Minibinder mutations against a Pseudomonas DUF4145 domain-containing protein

A helical glutamate sits beside a patch of leucine, isoleucine and methionine on the target, a DUF4145 domain-containing protein from Pseudomonas. The binder is a 64-residue helical miniprotein. All structures and outcomes here come from computation, and no affinity is measured.

Target sequence: MKIDHWHSDYGDVDPELYPPRISRKAPDWLWNLPSDWWSLMREIYGALHANSRRLAVMGSRTVIDLYLTEAVGNGGSFKERLDRLVSSGQLAPDDRSTLNAALEAGNAAAHRGHTPNASDLSAVMDIVEHLLHKFVLKRRADSLQKNIPARNHK

Starting binder sequence: MDLEAFRYAAILLAKGYSSLEALLETFEEFADTLSDDEIFEAFLAAFTYYEKHGAEEVLRRYGS

In silico complex, binder last:
Amino acid sequence: MKIDHWHSDYGDVDPELYPPRISRKAPDWLWNLPSDWWSLMREIYGALHANSRRLAVMGSRTVIDLYLTEAVGNGGSFKERLDRLVSSGQLAPDDRSTLNAALEAGNAAAHRGHTPNASDLSAVMDIVEHLLHKFVLKRRADSLQKNIPARNHK
Amino acid sequence: MDLEAFRYAAILLAKGYSSLEALLETFEEFADTLSDDEIFEAFLAAFTYYEKHGAEEVLRRYGS
Repeated sequence: MKIDHWHSDYGDVDPELYPPRISRKAPDWLWNLPSDWWSLMREIYGALHANSRRLAVMGSRTVIDLYLTEAVGNGGSFKERLDRLVSSGQLAPDDRSTLNAALEAGNAAAHRGHTPNASDLSAVMDIVEHLLHKFVLKRRADSLQKNIPARNHK
Repeated sequence: MDLEAFRYAAILLAKGYSSLEALLETFEEFADTLSDDEIFEAFLAAFTYYEKHGAEEVLRRYGS
């Protein structure tokens, strides 16, 4: 009888010893994003399903930049733009610190060897989805308001 | 925005790299010379330009 069970023919890794890939469904409202934003988000979900956490967080960092540029313009630093979101009432103060943490995670992931753990990545995705959903809902509301106050145009 | 990183990223996108592959490659090319924010800014500009104008225009303007 062989004594080396650690070197058995059953070399499969137990899934419970190796954390599962992040399984996250793309929300239905994603279709209402601008097409370039939607395309990037689709790639991010693909990276999550492929367990490419570094890529997913780097992509999320890029999507947050798209959001900030649309919401408050591209003037000023990232932190100054977050401050403008808070002071205008578009972002709760608690969400500011959470969003800043997501961007720091994205910057850290850009360096080789910095891969976020599954819990932090899940938090980043929750933040991104929250921001994008607010953007979609605001555009829907603006569209409804435009149609309602629309008048004869000369 | 760093124009060399912009051109590098735009050409990758035009050559058919996915957005995340192009982002990663751009980081690996410029991480020693640019800050993270500079690379993200250049990539975002390249991504936006590519999405608006398409691969043929990118290659015509930046690929020669």

The binder's second helix crosses target Glu43, Leu55 and Met58, while its third runs from target His111 past Arg61 and Asp65 to Asp36. Mutations are always in the binder. Each variant is built on and compared with the template, the best design so far.

Variant 1. Ser18Arg and Leu20Glu alter the start of helix 2. The Ser18 side chain and Leu20 backbone hydrogen-bond to target Glu43, and Leu20 rests against target Glu43, Ile44 and Leu55. Predicted binding is greatly reduced, and no reliable complex emerges. A carboxylate probably suits neither the greasy patch nor the nearby glutamate, though losing the serine may also matter.

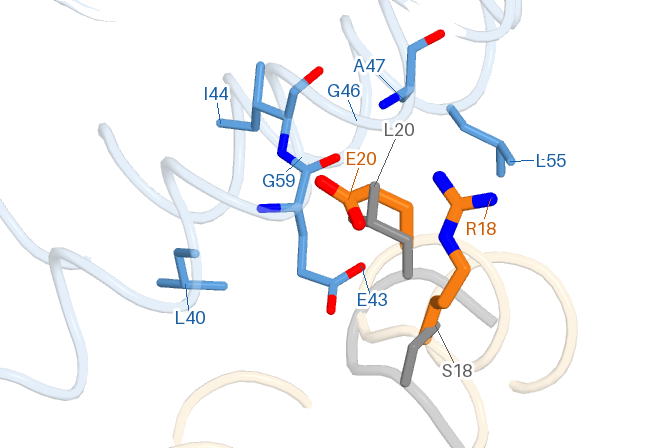
Leu20Glu and Ser18Arg near target Glu43, Ile44 and Leu55, with old side chains gray, new ones orange and target residues blue. Throughout, dashed lines are the polar contacts of just the one model drawn; the description keeps to bonds found in a majority of the models.

Variant 2. Ser19Ala removes a hydroxyl bonded to target Glu43, and Phe47Tyr adds one to a ring touching target Asp36. Predicted binding is improved, making this the template. Ala19 keeps the backbone bond to Glu43, while Tyr47 contacts target Asp36 and Leu40 and hydrogen-bonds to their backbone. That anchoring plausibly explains the gain, but neither mutation is tested alone.

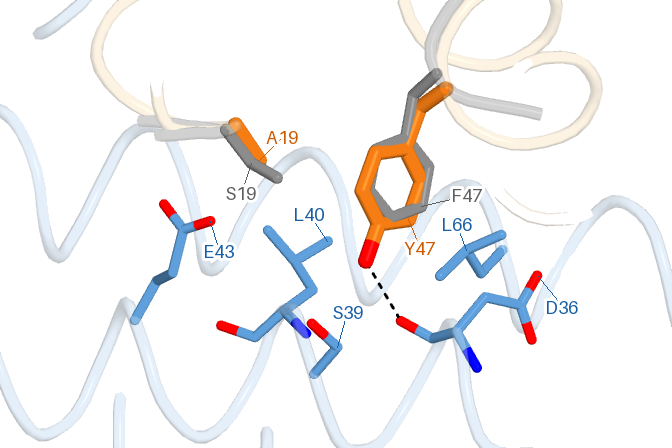
Phe47Tyr and Ser19Ala with target Asp36, Leu40 and Glu43.

Variant 3. Leu20Phe enlarges the side chain lying against target Glu43 and Leu55. The result is greatly reduced predicted binding. The ring reaches target Leu40, Ile44 and Gly59, but binder Ser18 loses its bond to target Glu43, and binder Tyr47 its bond to target Leu40. The extra bulk seems to displace neighboring anchors.

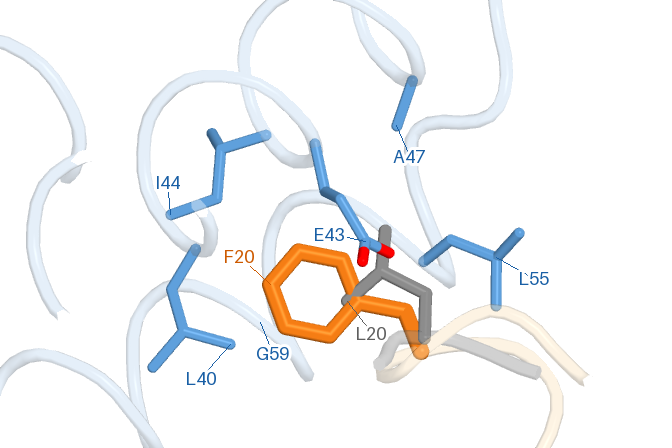
Leu20Phe among target Leu40, Glu43, Ile44 and Gly59.

Variant 4. Leu44Asp replaces a contact with target Asp65 and Leu66, and Tyr47Arg replaces the ring anchored at target Asp36 and Leu40. Predicted binding is reduced. Asp44 finds no lasting partner, perhaps repelled by Asp65, and Arg47 keeps only the bond to the target Asp36 backbone. A new salt bridge from binder Glu28 to target Arg54 evidently does not compensate.

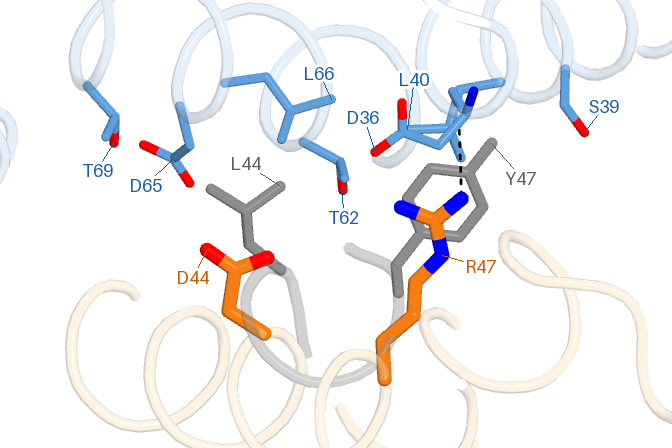
Tyr47Arg and Leu44Asp with target Asp36, Leu40, Asp65 and Leu66.

Variant 5. Asp36Asn neutralizes a binder residue that touches target Asn107 and bonds to His111, while Phe40Arg replaces a ring lying on target Arg61 and Ala110. With this pair, predicted binding is greatly reduced. The model cannot place the binder reliably, possibly because Arg40 would face the like charge of Arg61.

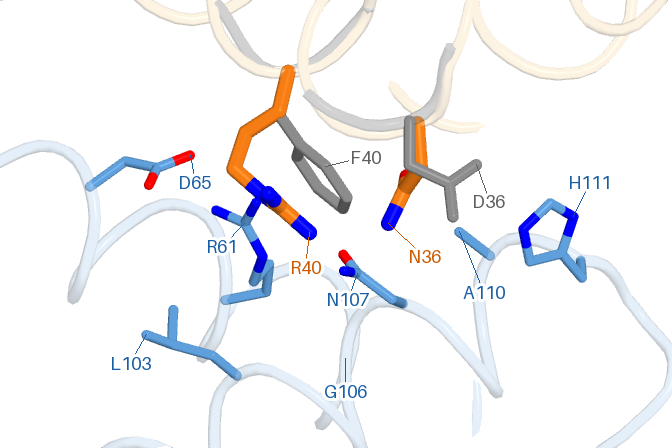
Phe40Arg and Asp36Asn overlaid on the template's pose, near target Arg61, Asn107 and His111.

Variant 6. Glu28Asn changes a residue that only grazes target Arg54, and Tyr47Glu changes the tyrosine bonded to target Asp36 and Leu40. Predicted binding is greatly reduced, with no dependable pose. Position 47 is the likelier cause, since it trades a ring for a negative charge beside a target aspartate.

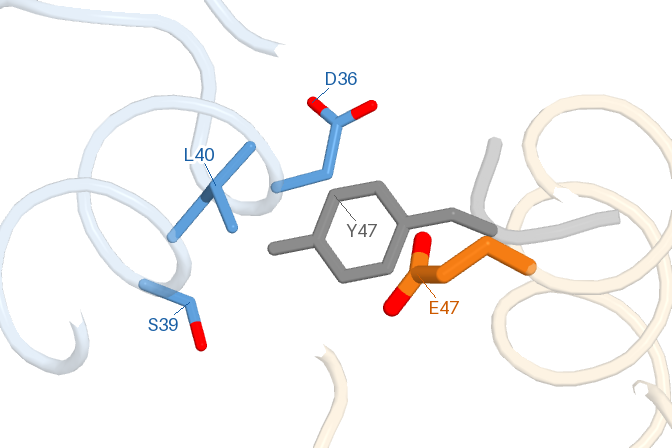
Tyr47Glu beside target Asp36, Ser39 and Leu40.

Variant 7. Leu24Ala, Phe40Asn and Leu44Val shrink side chains that touch, respectively, target Leu55 and Met58, Arg61 and Ala110, and Asp65 and Leu66. Predicted binding is essentially unchanged, and the template stays. Ala24 only brushes its partners, Asn40 keeps Arg61, Val44 keeps Asp65, and binder Phe27 gains target His111. The contacts do not explain why so much trimming is tolerated.

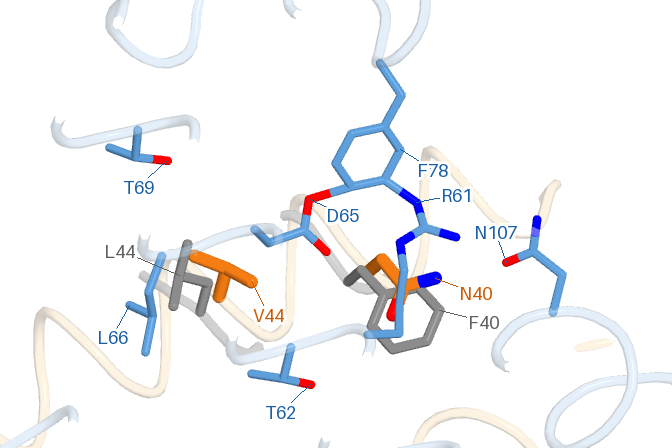
Phe40Asn and Leu44Val with target Arg61, Asp65 and Leu66.

Variant 8. Leu20Trp puts an indole where leucine meets target Glu43 and Leu55. Predicted binding is greatly reduced. Trp20 spreads to target Leu40, Ile44, Gly59 and Thr62, yet its backbone and binder Ser18 both lose their bonds to target Glu43, and binder Tyr47 loses its bond to target Asp36. As with phenylalanine, broader contact appears to cost proper seating.

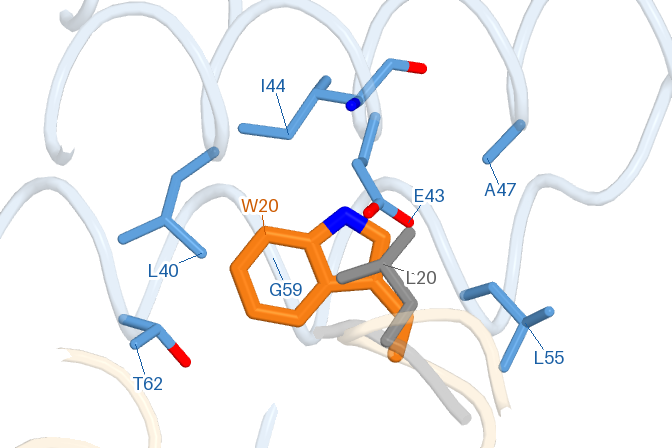
Leu20Trp among target Leu40, Glu43, Ile44, Leu55 and Thr62.

Variant 9. Glu51Trp replaces an acid that lies against target Asp36, late in helix 3. This single mutation gives improved predicted binding and is carried forward. Trp51 covers target Ser35, Asp36 and Ser39. It probably helps both by burying more surface and by removing a negative charge next to the aspartate.

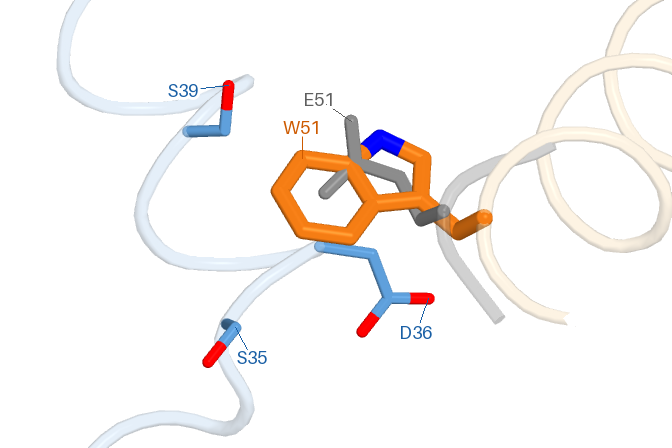
Glu51Trp against target Ser35, Asp36 and Ser39.

Variant 10. Phe40Ile changes the ring on target Arg61, and Leu44Lys the leucine on target Asp65 and Leu66. Predicted binding is reduced. Ile40 touches Arg61 and Asp65, while Lys44 forms a salt bridge with Asp65 and hydrogen-bonds to target Thr69 and Asn74. The lysine also approaches target Arg81, so repulsion and the cost of shedding water may offset those bonds, as may the lost ring.

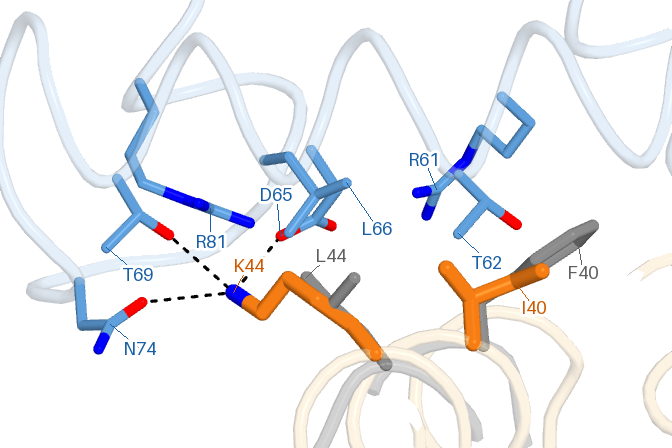
Leu44Lys and Phe40Ile with target Arg61, Asp65, Thr69, Asn74 and Arg81.

Variant 11. Leu24Asn, Ala31Pro and Phe40Met alter residues that contact target Leu55 and Met58, skim His111, and lie on Arg61, respectively. Together they give reduced predicted binding. Asn24 leaves the hydrophobic patch to bond with target Arg54, Pro31 makes no stable contact, and Met40 touches target Arg61 and Thr62. Proline may strain helix 2, although its effect is not isolated.

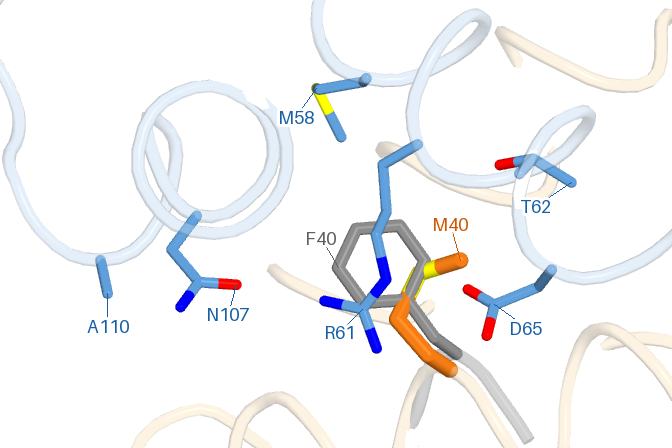
Phe40Met near target Met58, Arg61 and Thr62.

Variant 12. Asp37Glu lengthens the acid that forms a salt bridge with target Arg61. Predicted binding is about unchanged, so Asp37 stays. Glu37 gives up the bridge and hydrogen-bonds to the backbone of target Phe78, apparently an even trade.

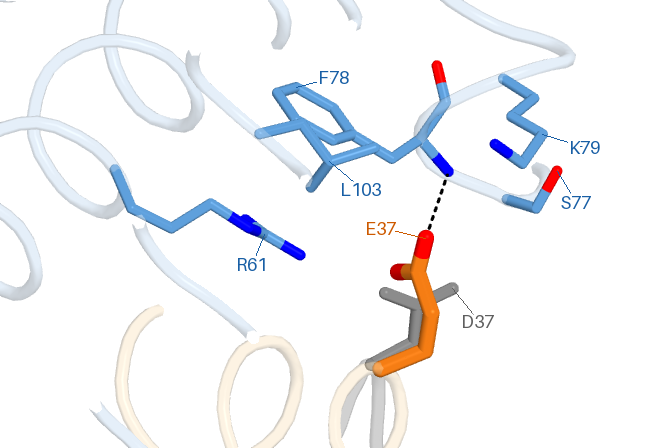
Asp37Glu with target Arg61 and Phe78.

Variant 13. Leu20Ile, Asp36Tyr and Phe40Tyr change the binder's contacts with target Glu43 and Leu55, Asn107 and His111, and Arg61, respectively. Predicted binding is reduced. Both tyrosines hydrogen-bond to target Asn107, but the bond to His111 goes. Ile20 adds target Ile44 and Gly59 while binder Leu24 loses target Leu55, suggesting that the branched side chain shifts helix 2.

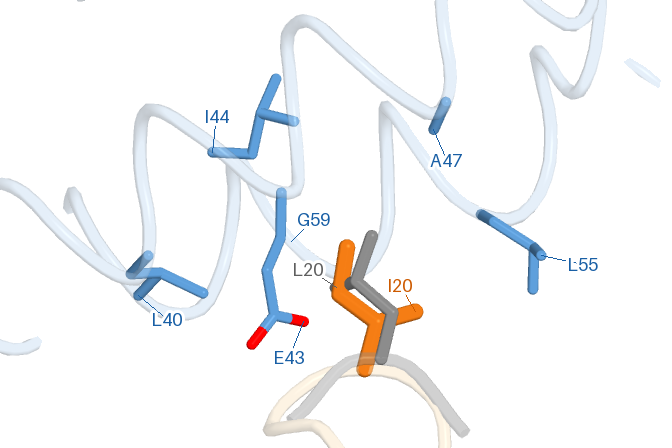
Leu20Ile among target Glu43, Ile44, Leu55 and Gly59.

Variant 14. Leu20Tyr, Asp37Tyr and Tyr47Asn replace the leucine on target Glu43 and Leu55, the bridge to target Arg61, and the ring on target Asp36. Here predicted binding is greatly reduced, and no convincing complex forms. A ring at position 20 could suffice, judging from variants 3 and 8, but two other anchors change with it.

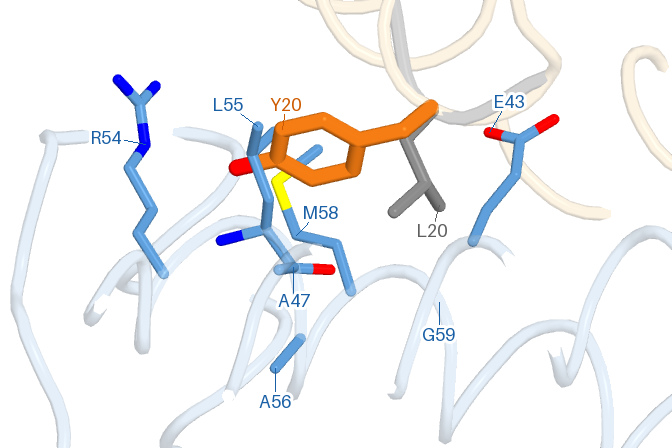
Leu20Tyr overlaid on the template's pose, near target Glu43, Leu55 and Met58.

Variant 15. Leu20Ile and Phe40Tyr, at target Glu43 and Leu55 and at Arg61, are now combined with Trp51Tyr, which shrinks the ring over target Ser35, Asp36 and Ser39. Predicted binding is reduced. Tyr40 keeps Arg61, Tyr51 falls short of Ser39, and binder Leu24 again loses target Leu55. Poorer packing on both helices may contribute.

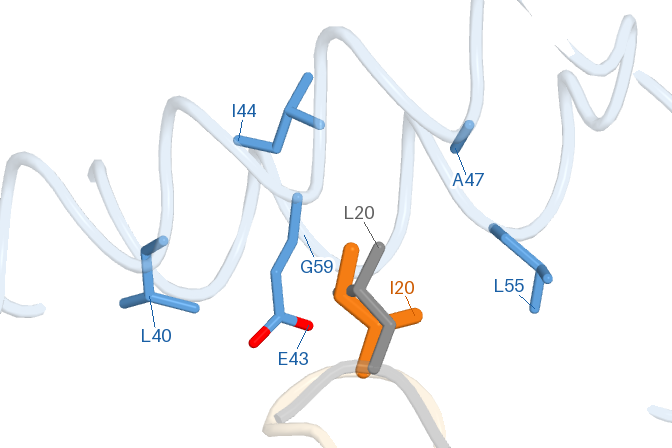
Leu20Ile with target Leu40, Glu43, Ile44 and Leu55.

Variant 16. Leu20Tyr and Leu23Phe put rings in place of leucines touching target Glu43 and Leu55, and Met58, respectively. The outcome is greatly reduced predicted binding, without a trustworthy pose. Crowding under helix 2 is the likely reason, in line with the other aromatics at position 20.

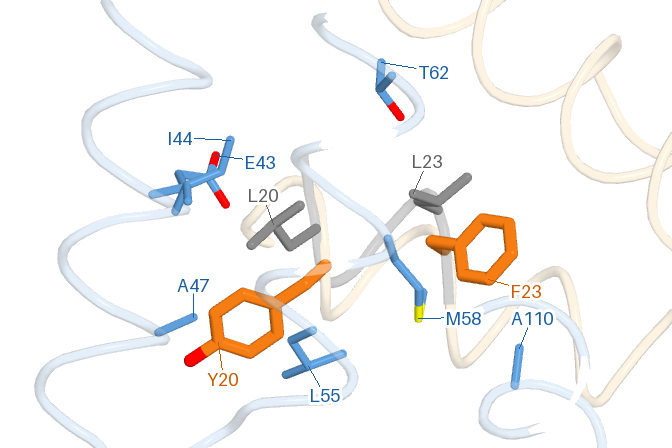
Leu20Tyr and Leu23Phe near target Glu43, Leu55 and Met58.

Variant 17. Phe27His changes a ring on target Ala110, Glu41Arg a residue with no regular target partner, and Leu44Val the leucine on target Asp65 and Leu66. Predicted binding is improved, and all three mutations join the template. His27 contacts target Met58, Ala110 and His111, and Val44 adds target Thr62. Arg41 hydrogen-bonds to the target loop, at the Asn74 side chain and the Asn74 and Gly76 backbone, despite nearby target Arg81. This added foothold may help, but the credit cannot be divided.

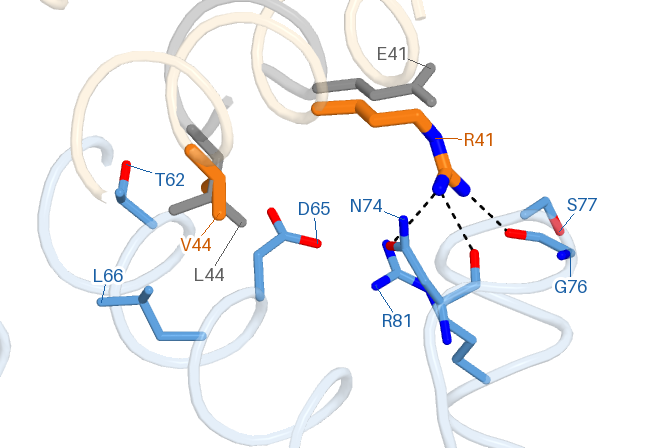
Leu44Val and Glu41Arg with target Thr62, Asp65, Asn74, Gly76 and Arg81.

Variant 18. Ser18Tyr, Asp37Leu and Phe40Leu replace the serine bonded to target Glu43, the acid paired with target Arg61, and the ring on target Met58 and Arg61. Predicted binding is greatly reduced, and the binder's placement becomes uncertain. Removing polar anchors from both helices at once is a plausible cause.

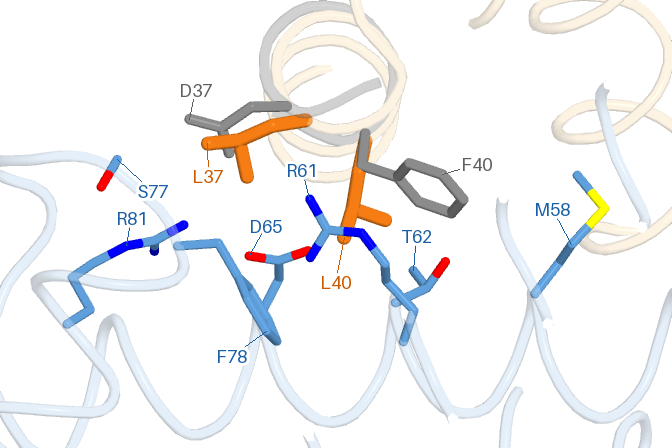
Phe40Leu and Asp37Leu overlaid on the template's pose, near target Met58, Arg61 and Phe78.

The best design is variant 17, carrying Ser19Ala, Phe27His, Glu41Arg, Leu44Val, Phe47Tyr and Glu51Trp. Its modelled interface is confident, and its predicted binding is greatly improved over the start.

Final binder sequence: MDLEAFRYAAILLAKGYSALEALLETHEEFADTLSDDEIFRAFVAAYTYYWKHGAEEVLRRYGS

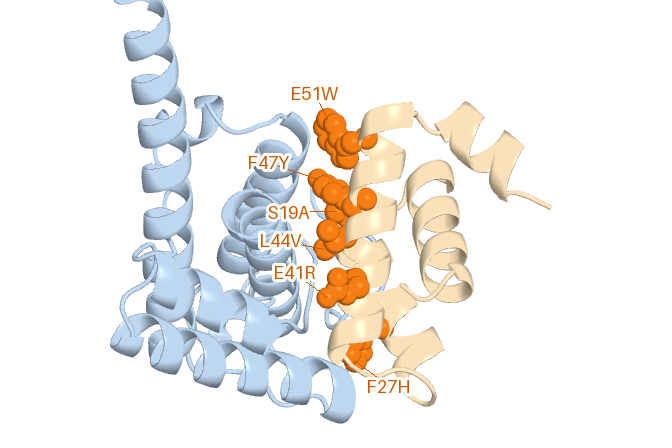
The final complex, with the target pale blue, the binder pale orange and side chains that differ from the start as orange spheres.

The predictions favor a binder that meets target Glu43 with Ser18 and the backbone of positions 19 and 20, with leucine at 20 beside target Leu55. On helix 3, they favor tyrosine at 47 to bond with the target backbone and tryptophan at 51 to cover target Ser35, Asp36 and Ser39. An acid of either length serves at binder 37, near target Arg61. Histidine at 27, arginine at 41 and valine at 44 are favored as a set, while 24 and 40 tolerate smaller residues in one combination.

The clearest thing to avoid is an aromatic at binder position 20, where extra contacts come with lost hydrogen bonds. Charges at 44 or 47, arginine at 40 and proline at 31 also look unfavorable, though each appears only alongside other mutations.